The target is a TrmH-family RNA methyltransferase from Bacteroidota.

Target sequence: MRKITNEELGRPTAGEFAAMAKMPVTVVLDNVRSLQNVGAFFRTGDAFAVEHIALCGITAVPPNRDIHKTALGAELTVPWSYYETTEACIDRLHADGYEVLAVEQVEGAVMLDVFRAAPGVKYALVFGNEVMGVGQSAVDRCDGAIEIPQAGTKHSINVAVSGGVVLWSFFRRIGPGR

Starting minibinder sequence: QLVTVTLNGGGFPVLTMSKESFEAFRKLVNEEKGTDFTDEELKEFLKNSPKSEVAELLRKYKERQ

The two are predicted to dock like this:
Amino acid sequence: MRKITNEELGRPTAGEFAAMAKMPVTVVLDNVRSLQNVGAFFRTGDAFAVEHIALCGITAVPPNRDIHKTALGAELTVPWSYYETTEACIDRLHADGYEVLAVEQVEGAVMLDVFRAAPGVKYALVFGNEVMGVGQSAVDRCDGAIEIPQAGTKHSINVAVSGGVVLWSFFRRIGPGR
Amino acid sequence: QLVTVTLNGGGFPVLTMSKESFEAFRKLVNEEKGTDFTDEELKEFLKNSPKSEVAELLRKYKERQ
Repeated sequence: MRKITNEELGRPTAGEFAAMAKMPVTVVLDNVRSLQNVGAFFRTGDAFAVEHIALCGITAVPPNRDIHKTALGAELTVPWSYYETTEACIDRLHADGYEVLAVEQVEGAVMLDVFRAAPGVKYALVFGNEVMGVGQSAVDRCDGAIEIPQAGTKHSINVAVSGGVVLWSFFRRIGPGR
Repeated sequence: QLVTVTLNGGGFPVLTMSKESFEAFRKLVNEEKGTDFTDEELKEFLKNSPKSEVAELLRKYKERQ
């Protein structure tokens, strides 16, 4: 087997990406502190054709040098919006017909490995603060929750890493061309 | 009572905050720039401003909260 070159990947340009169909998934960042994590969500959102990233509360907005360090320009291709509160963001997403799911360790959460994203449904996925997770008032407003099953010694994994795991799981089922 | 501002001439990104927060943001912008914007004048200013300037103003606003 041979490694392929970057030229052989045939990735879209920013203009081509802007015009292409997207995965019907909005990422909501509930008071994410780390600029590196914000940039990672942009990079992963670009990779899986995420429709939109909503930046809530204390979550920093691009342009920002530290966001760029991990986003590497994806903050220029993935559309985003800012909401002063996550609760206002969720209310707007509901008005726009989204099913809003917290990615959190919550009673009654569906385990990610058995969750089945439905074609024709618009999803919003809420990822939380590095210390406190998704705020309880935001969880209370969600339609449900997804939990990544884990077997390790730690309470949780990095929020941007959980973003990659969850977004790949959605992409394989409802990504463009799937 | 939410105020929504579309940046960069009607494209992305979009800023949404309460009316009260938008008035506080307006006061900060007026102080920083030496202006006397109304709410509508501020929306137009933000729409036509470079994204980097809007991001910096928003960062300063959040620091004061």

All structures and binding effects described here are predicted by computation rather than measured.

## Variant 1: A55→V

Taken on its own, A55→V is predicted to disfavor binding. In binder helix 3, A55 only grazes target V61, P62 and P63. Valine yields no reliable bound structure, perhaps because its branched side chain fits poorly. The starting design remains the reference.

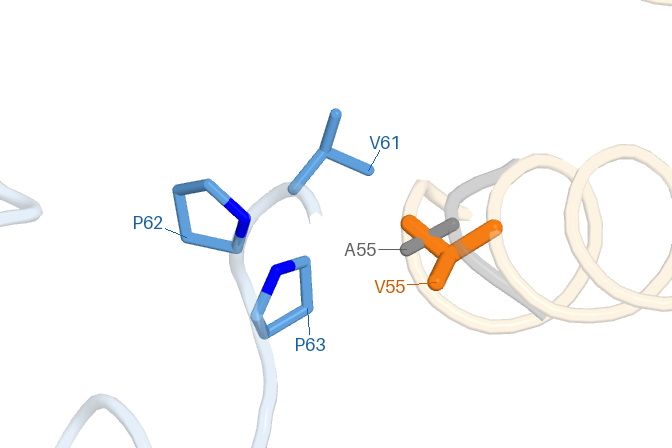
A55→V beside target V61, P62 and P63, with the old side chain gray, the new one orange and target residues blue. Throughout, dashed lines are the polar contacts of just the one model drawn; some don't hold up in repeat predictions, and the text doesn't count them.

## Variant 2: P13→K + L15→P

Modeled next is P13→K + L15→P, which appears to impair binding severely. Binder loop residue P13 rests against target W80, and L15, in strand 2, against target Y82. The variant cannot be placed confidently; proline, lacking an amide hydrogen, may disrupt the strand that pairs with the target.

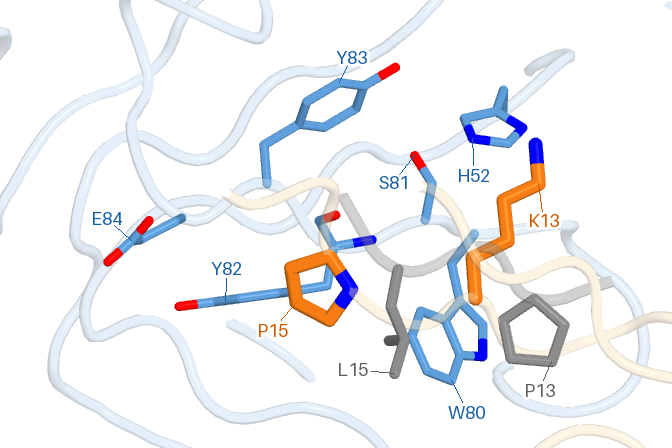
P13→K + L15→P overlaid on the reference pose, near target W80 and Y82.

## Variant 3: S21→Y

Carrying S21→Y, the binder is expected to attach less firmly. S21, in binder helix 1, hydrogen-bonds to target E84. Tyrosine may be too long to do likewise, though no dependable pose emerges to confirm this.

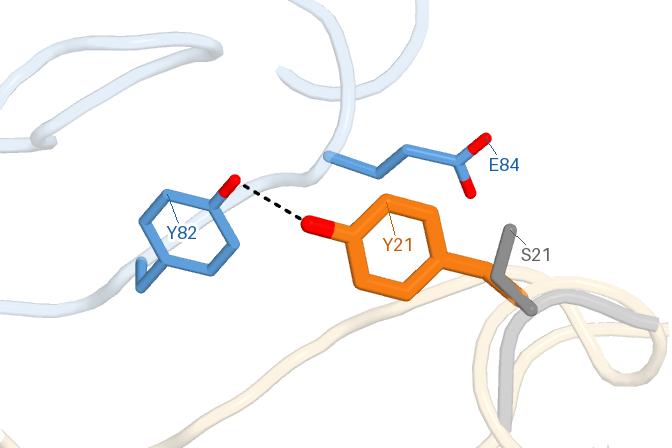
S21→Y beside target Y82 and E84.

## Variant 4: T16→S + A55→S

Against the reference, T16→S + A55→S is predicted to bind better, and both mutations are carried forward. In binder strand 2, S16 preserves threonine's backbone hydrogen bonds to target Y82 and E84 and its packing against Y83. Binder S55 now meets target W80, which binder P13 leaves. Binder V14 gains contacts with target S81 and Y83, and binder M17 with Y82. The strand may sit more snugly, but neither mutation can be credited alone.

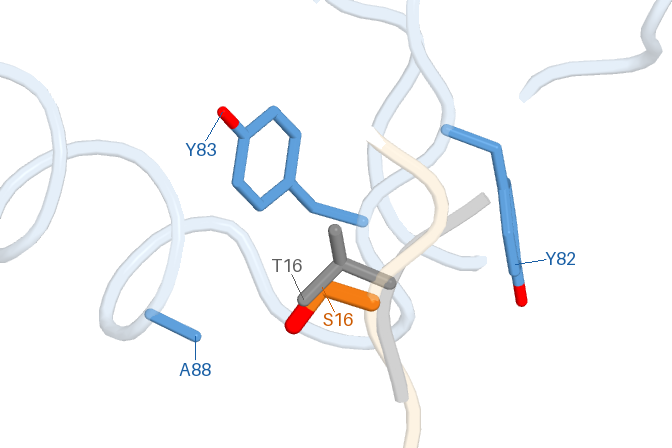
T16→S beside target Y82, Y83 and A88.

## Variant 5: V14→E

As a result of V14→E, predicted affinity decreases. This strand 2 position keeps its backbone pairing with target Y82 and gains a salt bridge to R92, but gives up valine's backbone hydrogen bond to S81 and packing against Y83. Among other shifts, binder K62 loses its bond to target G57. The losses apparently outweigh the gains here.

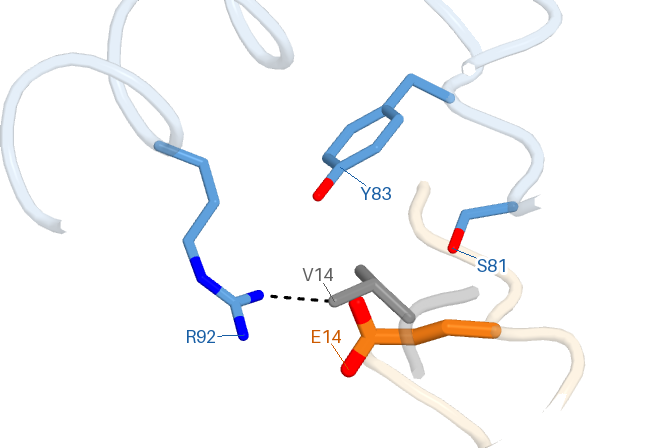
V14→E beside target S81, Y83 and R92.

## Variant 6: P13→T

Once P13→T is introduced, the modeled binder holds the target far more tightly and becomes the reference. Threonine retains proline's contact with target H52 while adding backbone pairing with W80 and a hydrogen bond to S81. Its amide hydrogen and hydroxyl, both absent from proline, plausibly let the loop extend the strand's hydrogen bonding.

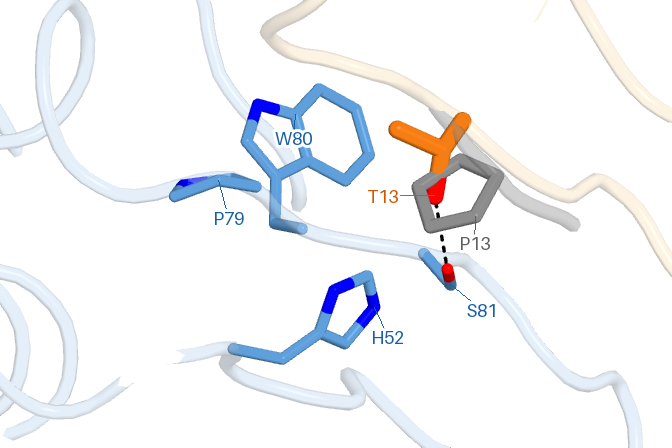
P13→T beside target H52, P79, W80 and S81.

## Variant 7: M17→F

By itself, M17→F is predicted to disfavor binding strongly. In binder strand 2, methionine lies against target E84, whereas phenylalanine contacts Y82 instead, and binder F12 loses its contact with target S81. A rigid ring may be unable to follow methionine's flexible path.

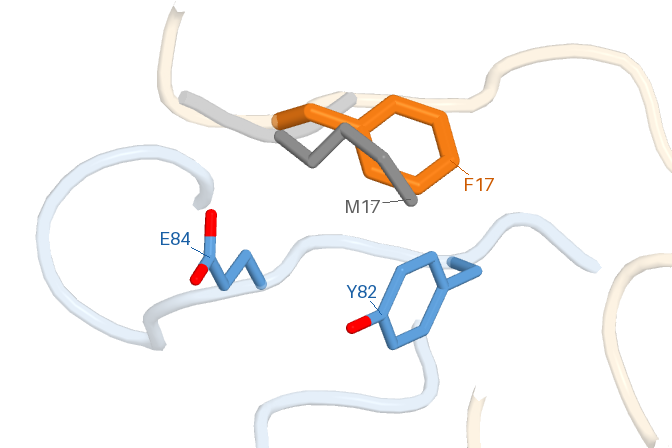
M17→F beside target Y82 and E84.

## Variant 8: L2→I + M17→Q

When modeled, L2→I + M17→Q appears to weaken binding greatly. L2, in binder strand 1, scarcely reaches target A88, while binder M17 contacts target E84. This makes methionine's loss the likelier cause, but the variant has no trustworthy pose and neither mutation is isolated.

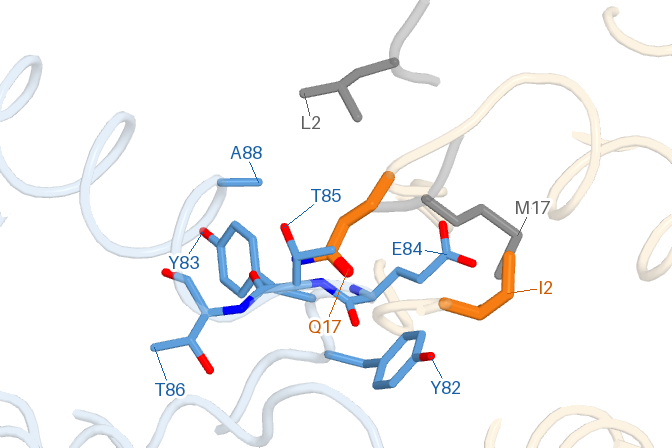
L2→I + M17→Q overlaid on the reference pose, near target Y82, E84 and A88.

## Variant 9: L15→V + L58→Y

With L15→V + L58→Y, the binder is expected to attach much less firmly. Binder L15 just brushes target Y82, while L58, in helix 3, nestles against target V61 and Y82. No convincing complex results; tyrosine might overcrowd that hydrophobic patch, although valine could also contribute.

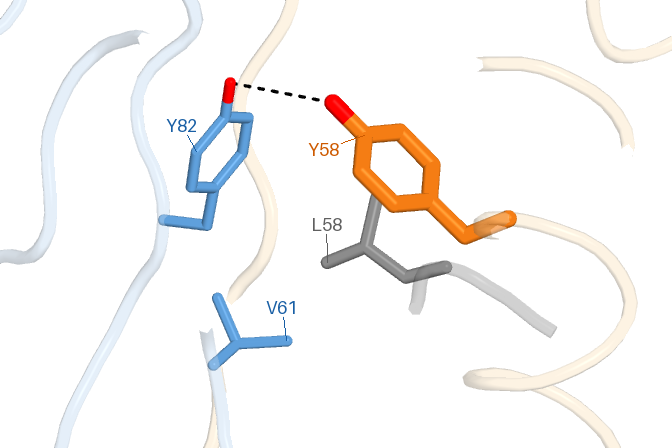
L58→Y beside target V61 and Y82.

## Variant 10: F12→I + V14→E

Relative to the reference, F12→I + V14→E is computed to bind better and takes its place. In the binder loop, F12 touches target W80, S81 and Y82; isoleucine touches only W80. Binder E14 keeps the backbone pairing with target Y82, trading valine's other contacts for the R92 salt bridge and, this time, a hydrogen bond to Y83. Binder L15 and M17 gain packing against target Y82, and binder L58 against W80. Since V14→E alone was unfavorable earlier, its value may depend on neighboring I12 or T13, or isoleucine may supply the gain.

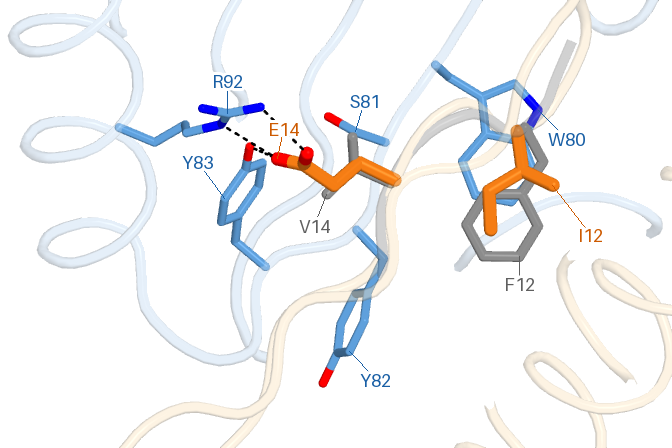
F12→I + V14→E beside target W80, Y82, Y83 and R92.

## Variant 11: E14→W + K62→I

Following E14→W + K62→I, predicted affinity falls sharply. Tryptophan lies against target H52, S81 and Y83 but forfeits the R92 salt bridge. In binder helix 3, isoleucine retains lysine's packing against target V61 and Y82 but loses its hydrogen bonds to the G57 and T59 backbone. Added hydrophobic surface seems a poor substitute for these polar links.

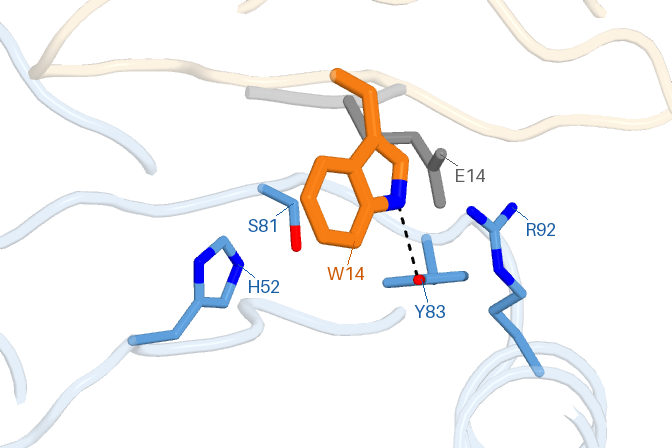
E14→W beside target H52, S81, Y83 and R92.

## Variant 12: E14→I + S55→T

Once E14→I + S55→T is introduced, the modeled binder holds far more loosely. Isoleucine contacts target S81 and Y83, but glutamate's bonds to Y83 and R92 disappear. Threonine touches target W80 as serine does, while nearby binder R59 loses hold of target P63. Either set of losses could account for the decline.

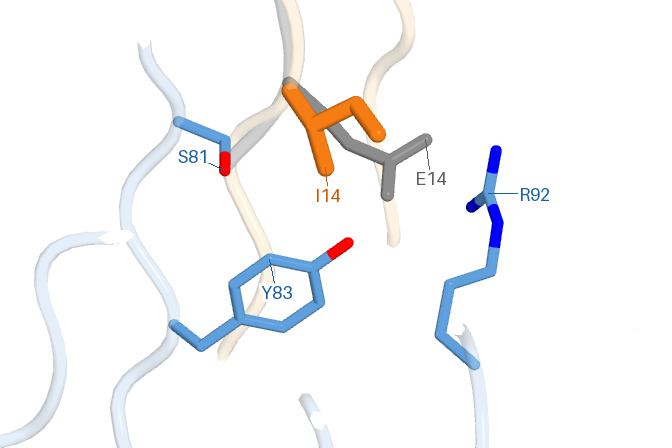
E14→I beside target S81, Y83 and R92.

## Variant 13: T13→N + E56→A

Taken together, T13→N + E56→A is predicted to disfavor binding heavily. Asparagine still hydrogen-bonds to target W80, but loses threonine's backbone-to-backbone pairing there and its packing against H52. In binder helix 3, E56 only skims target P63 and alanine makes no lasting contact, so the loop mutation seems the likelier cause.

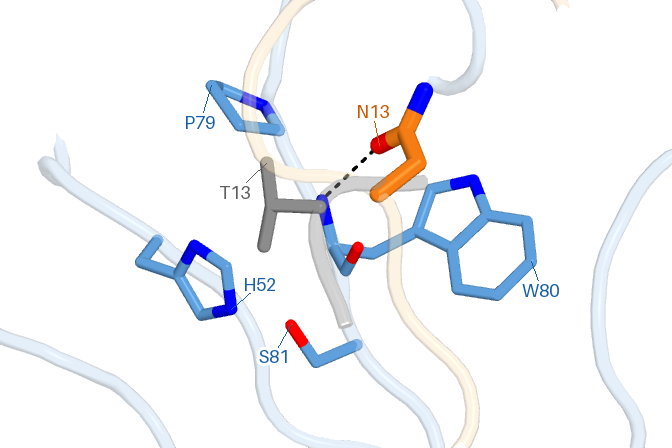
T13→N beside target H52, P79, W80 and S81.

## Variant 14: S21→D

The mutation modeled here, S21→D, appears to impair binding greatly. Serine's hydrogen bond to target E84 gives way to a carboxylate pressed against that same acidic residue, where the two negative charges probably repel.

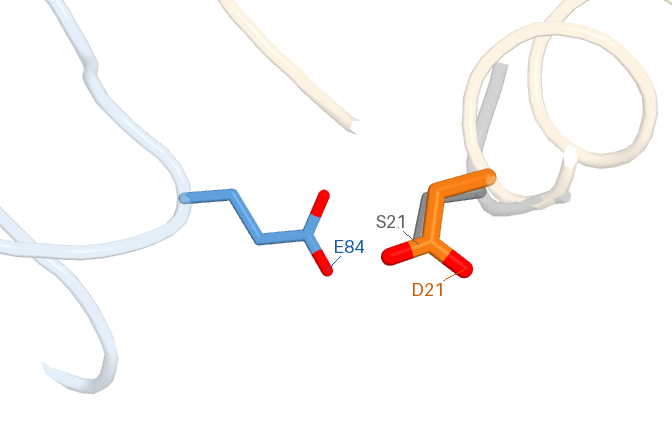
S21→D beside target E84.

## Variant 15: S55→F + K62→V

Bearing S55→F + K62→V, the binder is expected to attach far less firmly. In helix 3, phenylalanine may be too bulky for serine's place against target W80, and valine cannot reproduce lysine's hydrogen bonds to target G57 and T59. Without a reliable pose, both explanations remain tentative.

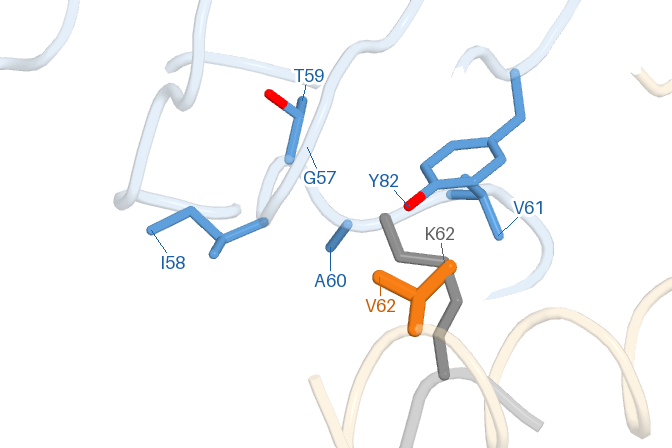
K62→V beside target G57, T59, V61 and Y82.

## Variant 16: G11→S + M17→F

Compared with the reference, G11→S + M17→F is predicted to bind worse. In the binder loop, serine keeps glycine's backbone pairing with target W80 and adds a contact with L76. Phenylalanine retains contact with target Y82 but again loses E84, consistent with its unfavorable effect alone.

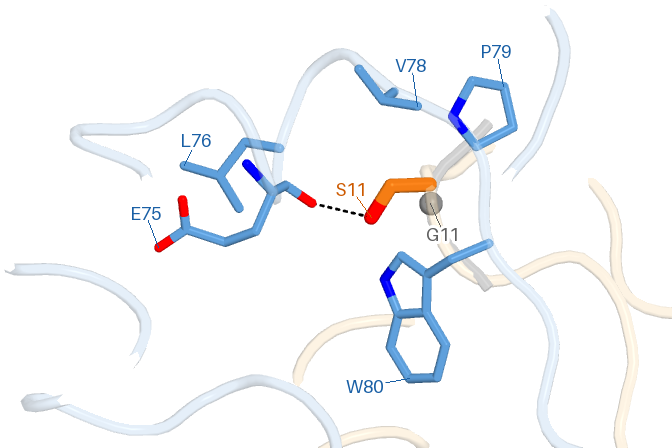
G11→S beside target L76, P79 and W80.

## The resulting design

The best design is variant 10, which carries F12→I + P13→T + V14→E + T16→S + A55→S. It is predicted to bind far better than the starting design, with a confidently modeled interface.

Final sequence: QLVTVTLNGGGITELSMSKESFEAFRKLVNEEKGTDFTDEELKEFLKNSPKSEVSELLRKYKERQ

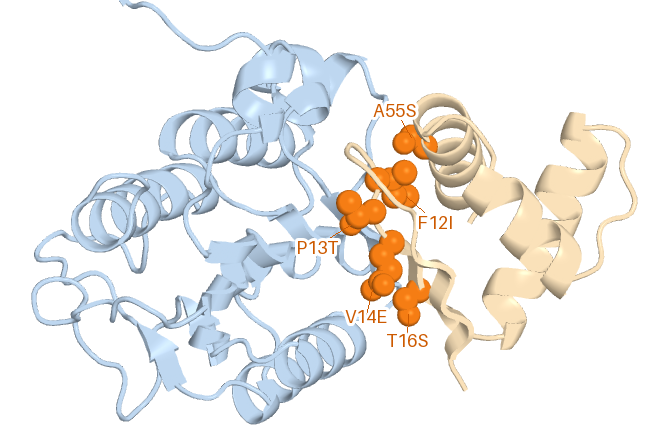
The final complex, with the target pale blue, the binder pale orange and side chains that differ from the start as orange spheres.

The predictions favor a binder whose loop and strand 2 pair, through the backbone at positions 11, 13, 14 and 16, with target W80, Y82 and E84. Threonine at binder position 13 gives the clearest single gain. Glutamate at 14, reaching target Y83 and R92, is favored in the company of binder I12 and T13. Near target E84, the preferred residues are a flexible methionine at 17 and a small, neutral serine at 21.

Helix 3 supplies a second contact surface, supported mostly by paired mutations: a small serine at 55 against target W80, leucine at 58 against V61, W80 and Y82, and arginine at 59 and lysine at 62 bonding to the target's loop backbone. The predictions argue against proline at 13, phenylalanine at 17, bulk or negative charge at 21 and valine at 55. Less certainly, they also disfavor proline within strand 2 and trading the final binder's E14 or K62 for hydrophobic side chains.